The surface we set out to look at was a mostly helical patch, with a few loop residues and both ends of the chain, on the C-terminal part of sporulation initiation factor Spo0A from an unclassified Caudoviricetes virus.

The target sequence was: MNNRDEIKQELIGLGFNVNSKGIAYFIDAIEYIKENTLEWETMTIYEFIAKKHNSTISRVERTMRFAIEPAIKNIQEKYRYYYKINTSKFLNLIRIQMI

The binder, a nanobody, started as: QVQLVESGGGLVQTGDSLRLSCAASGRTFSTFFMGWFRQAPGKERELVAAINIRGGRTYYADFAKGRFTISRDNAKNMLYLRMSSLKPEDTAVYYCAASGRILFTTDERNYDYWGQGTQVTVSS

Modelled complex:
Amino acid sequence: MNNRDEIKQELIGLGFNVNSKGIAYFIDAIEYIKENTLEWETMTIYEFIAKKHNSTISRVERTMRFAIEPAIKNIQEKYRYYYKINTSKFLNLIRIQMI
Amino acid sequence: QVQLVESGGGLVQTGDSLRLSCAASGRTFSTFFMGWFRQAPGKERELVAAINIRGGRTYYADFAKGRFTISRDNAKNMLYLRMSSLKPEDTAVYYCAASGRILFTTDERNYDYWGQGTQVTVSS
Repeated sequence: MNNRDEIKQELIGLGFNVNSKGIAYFIDAIEYIKENTLEWETMTIYEFIAKKHNSTISRVERTMRFAIEPAIKNIQEKYRYYYKINTSKFLNLIRIQMI
Repeated sequence: QVQLVESGGGLVQTGDSLRLSCAASGRTFSTFFMGWFRQAPGKERELVAAINIRGGRTYYADFAKGRFTISRDNAKNMLYLRMSSLKPEDTAVYYCAASGRILFTTDERNYDYWGQGTQVTVSS
């Protein structure tokens, strides 16, 4: 079984739409975090995704921001983090689990 | 995909120490949460210890605290369990397991990859 498929299924379980372009970007971001141990800047992750998909940082940021919206309440429940969730915070919550 | 092979089990005496190793094949070892589980005859499999991707966070079952140490070497694709002060009740098959999940987990159901196990037998 493909590790990207495992990540995808977990994101769907949090409420990400399986058909959204943004779920693919989140999979790329999570793979990047798993492979790049000390990278903390969300901008670097956006740059990576933008280059991979021949897009811009702004388009990547917007696509990911829209994609996370239906998952926010589930993320808050699963991470027991009951404050505002944006893309950068979610990626940091994931990063903290790995370091 | 990751494939896991345990080694280092054997017959030892009460009070002895033993180090188990788990060799992972695959370039993605450093993307997995890892755990050691054990199963004694006639008993359910149970968590022994778990470690996150970078090794900064560990969990130990109560019976393992102070006696067992989980560690990993991501450069060598190796997971370890050092067991000390072994007791007859530690007799079991020990399994290496990997989780590709996003959250650090101690729930056996979230570990998708398993080794074949290595027997540890502790005599009195």

Numbering ran sequentially along each chain, with no antibody scheme. Every structure and outcome here was computed, and none was checked by experiment. Each candidate was made from the best design so far, the parent sequence, and compared with it.

## Candidate 1

We began with G100->E in the binder's CDR3. The starting design had no reliable placement on the target, so the glycine had no contacts to read. The change decreased predicted affinity and was dropped. The variant could not be placed either, leaving the result unexplained.

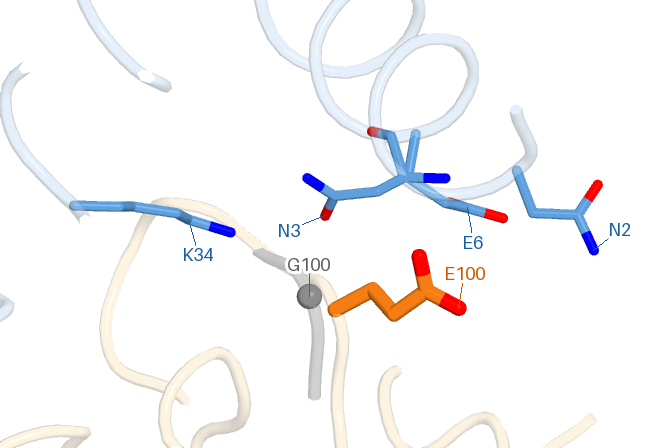
G100->E with target N2, N3, E6 and K34, showing the old side chain in gray, the new in orange and target residues in blue. Here and below, any dashes link polar atoms that lie close in one sampled model; the text goes by what most predictions agree on, which may be fewer bonds.

## Candidate 2

Next came T31->Q + Y113->R, in CDR1 and CDR3, again with no trustworthy contacts beforehand. This variant's predicted engagement intensified greatly, and it became the parent sequence.

Binder Q31 hydrogen-bonded to target N3, E35 and the backbone of E31, and held target K34 through packing and a backbone hydrogen bond. Binder R113 bonded to the backbone of target M1 and formed a salt bridge with target E6. Both plausibly suited this polar region, but neither could be credited alone.

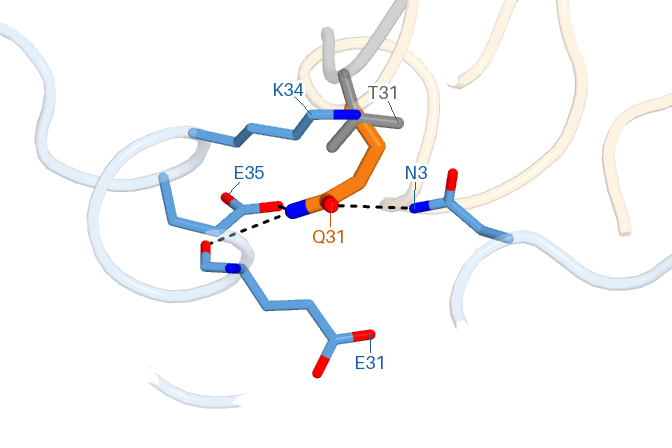
T31->Q with target N3, E31, K34 and E35.

## Candidate 3

F33->L replaced a CDR1 ring that rested against target Q97 and M98. The computed binding verdict was much worse, and F33 stayed. No dependable complex emerged, suggesting that leucine could not supply the broad, flat contact of the ring.

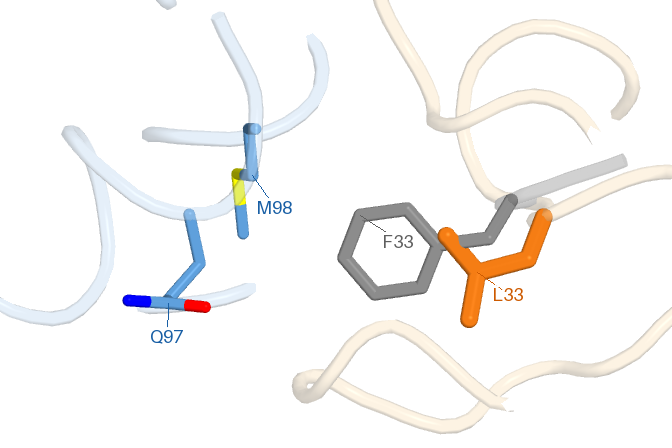
F33->L with target Q97 and M98.

## Candidate 4

L103->V shortened a CDR3 residue that lay against target K78, Y79 and Q97, with its backbone bonded to target E10. It was predicted to leave a poorer binder than the parent sequence, and was discarded. Valine only grazed those four residues, probably for lack of reach.

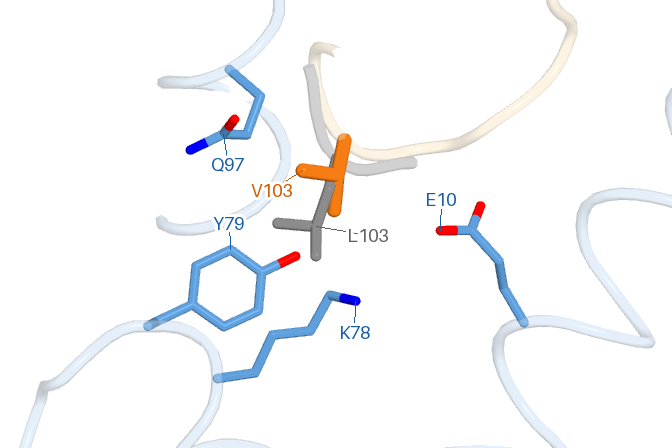
L103->V with target E10, K78, Y79 and Q97.

## Candidate 5

Then came R54->K + G100->F. In CDR2, R54 had touched target T37, M98 and I99, hydrogen-bonding to T37 and the M98 backbone. The backbone of binder G100 had bonded to target E6 and K34.

Together they sharply decreased predicted affinity, and neither was kept. The binder lost its clear placement. Phenylalanine may have crowded the interface, or lysine may have failed to match arginine's contacts.

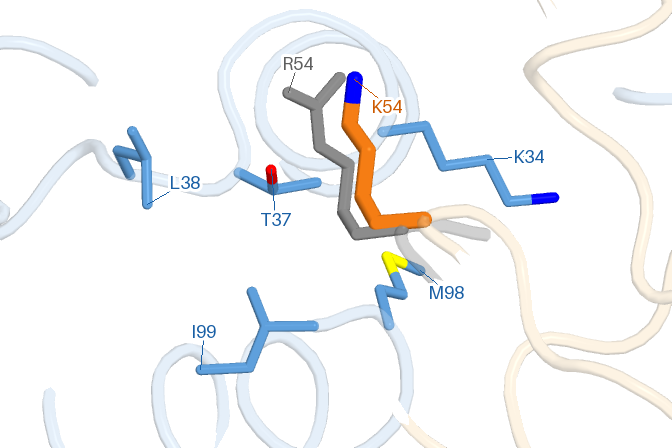
R54->K with target K34, T37, L38, M98 and I99.

## Candidate 6

D112->H changed a CDR3 aspartate that sat near another negative charge, target E6. Modelled engagement strengthened, and H112 was carried forward.

Histidine settled against E6, probably relieving repulsion. Elsewhere, binder N52 gained a hydrogen bond to the backbone of target I99, while binder R101 lost its backbone bond to E6 and binder L103 left target K78.

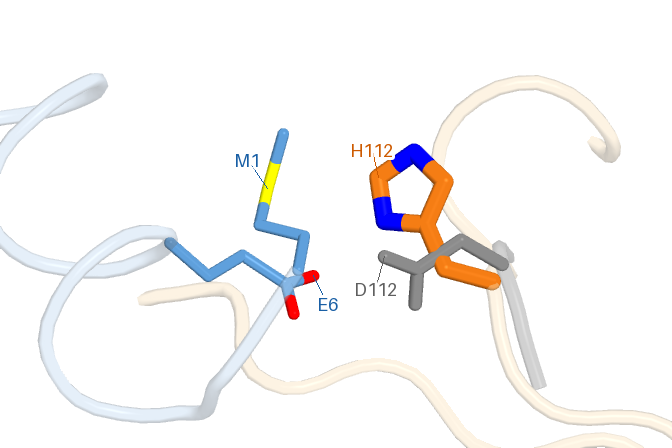
D112->H with target M1 and E6.

## Candidate 7

G56->K put a side chain on a CDR2 glycine that bonded backbone to backbone with target I99. The verdict on predicted binding was far worse, so glycine remained.

Lysine leaned on I99 without that bond, and binder F33 lost contact with target M98. The close backbone approach seemed to have little room for a long side chain.

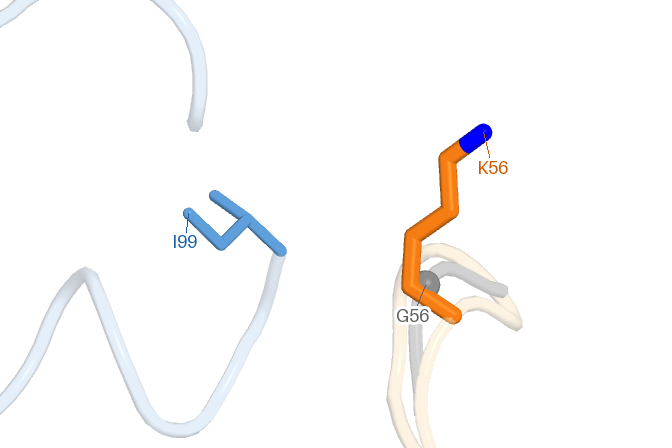
G56->K with target I99.

## Candidate 8

S99->R enlarged a CDR3 serine that only brushed target E6. It was predicted to make a much poorer binder, and was set aside. There was no convincing bound arrangement to inspect. Arginine's bulk may have outweighed any attraction to the nearby glutamate.

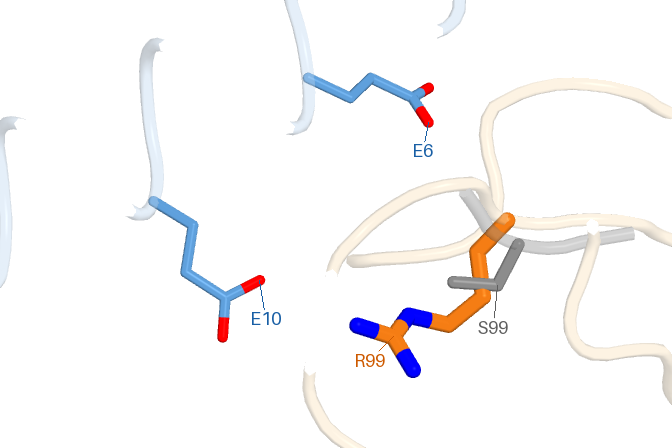
S99->R with target E6 and E10.

## Candidate 9

G100->A added a methyl group to the CDR3 glycine whose backbone bonded to target E6 and K34. This increased predicted affinity and entered the parent sequence.

Alanine kept both bonds and packed against target N3 and E6. Binder F32 now touched N3, although binder Q31 lost its bond there. Target E6 also gained a hydrogen bond from binder S99 and packing from binder R101. A methyl apparently filled a small space, one that glutamate and phenylalanine may have overfilled.

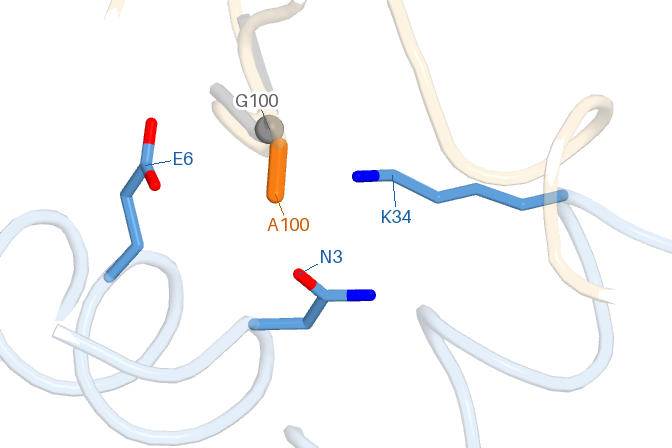
G100->A with target N3, E6 and K34.

## Candidate 10

R101->D reversed a charge in CDR3. The arginine had lain along target E6 and E10, forming a salt bridge with E10 and a backbone bond to target K34. Predicted engagement faded steeply, and R101 stayed.

Aspartate kept the K34 bond and still touched E10, but now with like charges facing. That repulsion probably unsettled the interface: binder I102 lost its backbone bond to E10, binder Q31 its bond to target E31, and binder R54 its packing against target T37.

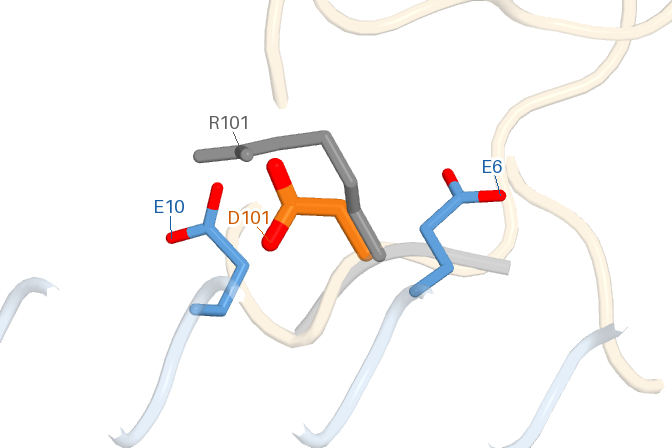
R101->D with target E6 and E10.

## Candidate 11

A100->G + R113->Y restored two starting residues in CDR3. Alanine had been packed against target N3 and E6, while arginine had bonded to target M1 and N3 and paired with E6. The computed verdict was weaker binding, and the parent sequence stood.

Glycine kept only its backbone bonds. Tyrosine bonded to the backbones of M1 and N3, without a salt bridge. Binder S99 and R101 lost contacts with E6, though binder Q31 regained N3. A looser hold on E6 was the likely cause, with tyrosine's share unresolved.

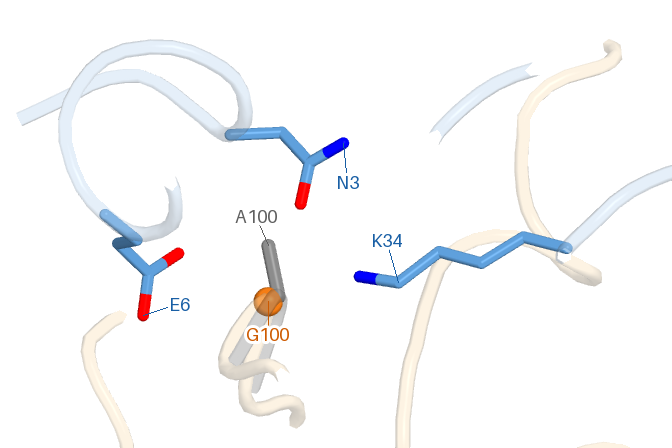
A100->G with target N3, E6 and K34.

## Candidate 12

R101->K exchanged the CDR3 arginine paired with target E10 for another positive residue. It was expected to leave a poorer binder, and was not adopted. Lysine preserved the packing and backbone bond but made no salt bridge, so arginine's reach and forked tip seemed to matter beyond its charge.

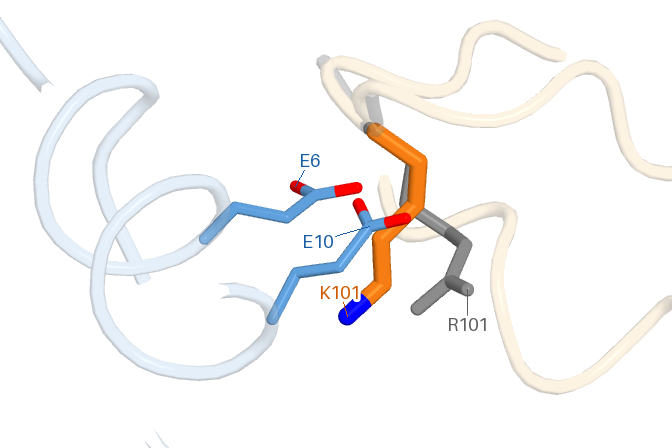
R101->K with target E6 and E10.

## Candidate 13

G56->D + F104->E altered two residues that bonded through their backbones, the CDR2 glycine to target I99 and the CDR3 phenylalanine to target Q97. The pair greatly decreased predicted affinity and was dropped.

The binder could no longer be placed with confidence. Losing glycine may have hurt, as with lysine earlier, but the added charges or missing ring could also have contributed.

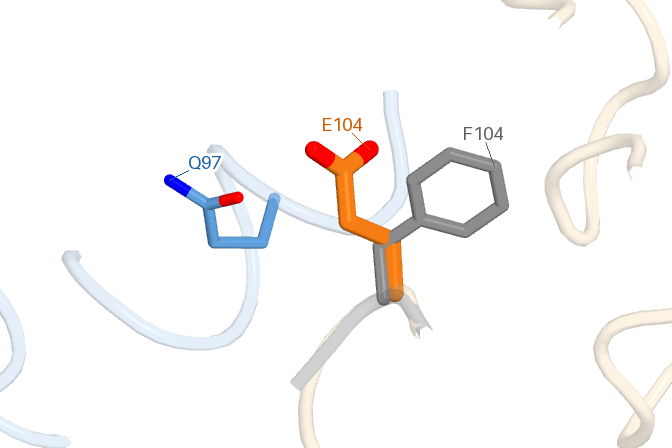
F104->E with target Q97.

## Candidate 14

F33->V + N52->H changed CDR1 and CDR2 residues that both touched target M98. The asparagine also bonded to the backbones of target Q97 and I99. Modelled engagement fell away markedly, and both replacements were discarded.

No reliable complex remained. Losing the ring was a plausible cause, given the earlier leucine, but histidine's effect could not be separated.

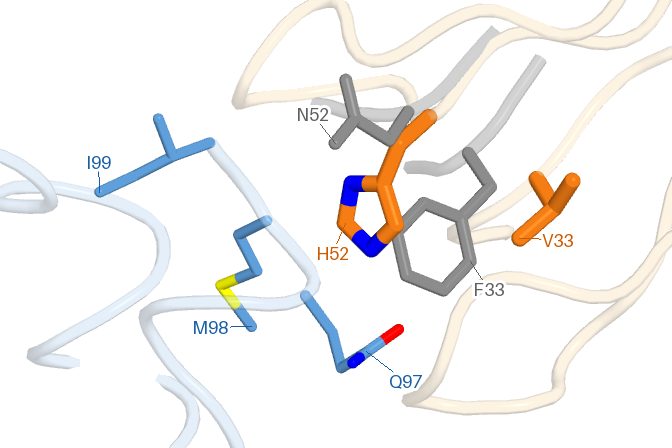
F33->V + N52->H with target Q97, M98 and I99.

## Candidate 15

N52->L + S99->N replaced that same CDR2 asparagine, bonded to target Q97 and I99, and the CDR3 serine bonded to target E6. The binding verdict, as predicted, was much worse, leaving the parent sequence unchanged.

Leucine touched Q97 and I99 without hydrogen bonds, the new asparagine scarcely met E6, and binder A100 lost its packing there. Missing polar contacts at either site could have explained the drop.

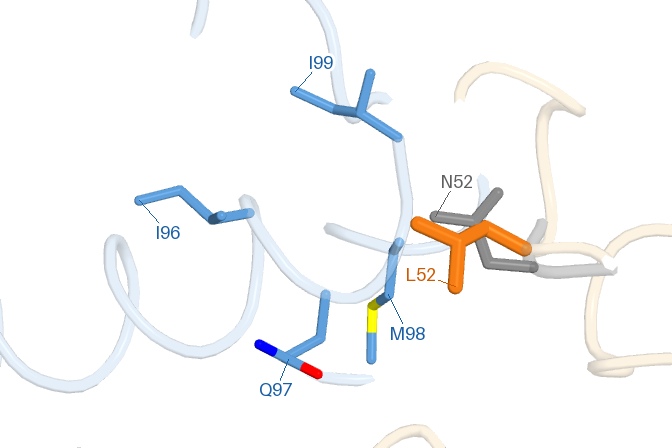
N52->L with target I96, Q97, M98 and I99.

## Candidate 16

Q31->T + I53->V shortened residues in CDR1 and CDR2. Glutamine had contacted target E31, K34 and E35, and isoleucine had rested on target K34 and M98. The pair was predicted to make a better binder, and both were kept.

Threonine retained only the packing and backbone bond with K34, valine touched only M98, and binder N52 lost its packing on M98. These contacts did not explain the gain, but glutamine's extra bonds were evidently dispensable here.

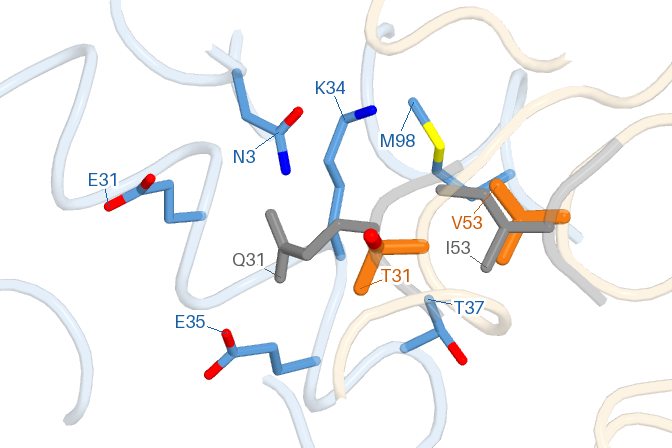
Q31->T + I53->V with target N3, E31, K34, E35, T37 and M98.

## The design and its lessons

That candidate was the best overall: QVQLVESGGGLVQTGDSLRLSCAASGRTFSTFFMGWFRQAPGKERELVAAINVRGGRTYYADFAKGRFTISRDNAKNMLYLRMSSLKPEDTAVYYCAASARILFTTDERNYHRWGQGTQVTVSS

It carried I53->V + G100->A + D112->H + Y113->R, had a confidently modelled interface, and was predicted to bind far better than the start.

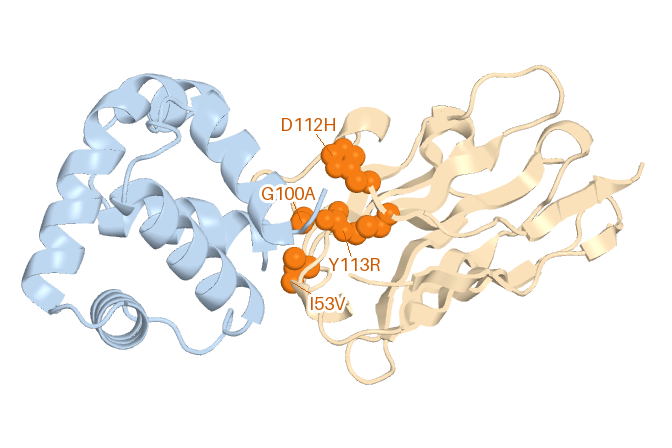
The final complex, with the target pale blue, the binder pale orange and side chains that differ from the start as orange spheres.

So what did the predictions favor? Facing target E6 and E10, they favored arginine at binder position 101, histidine over aspartate at 112, and small residues at 99 and 100, namely serine and alanine. Binder R113 added a salt bridge, though it was never tested alone.

For packing, they favored an aromatic ring at binder position 33, against target Q97 and M98, and leucine's length at 103. Binder I102, never varied, nestled among target I7, L11, I30 and I94. At the target's C-terminal end, the preferred CDR2 kept polar N52, long R54 and tiny G56, with only glycine tested separately. Positions 31 and 53 of the binder accepted smaller side chains together.

The things to avoid were acidic residues facing target E6 and E10, bulk at binder positions 56, 99 and probably 100, and trimmed side chains at 33 and 103.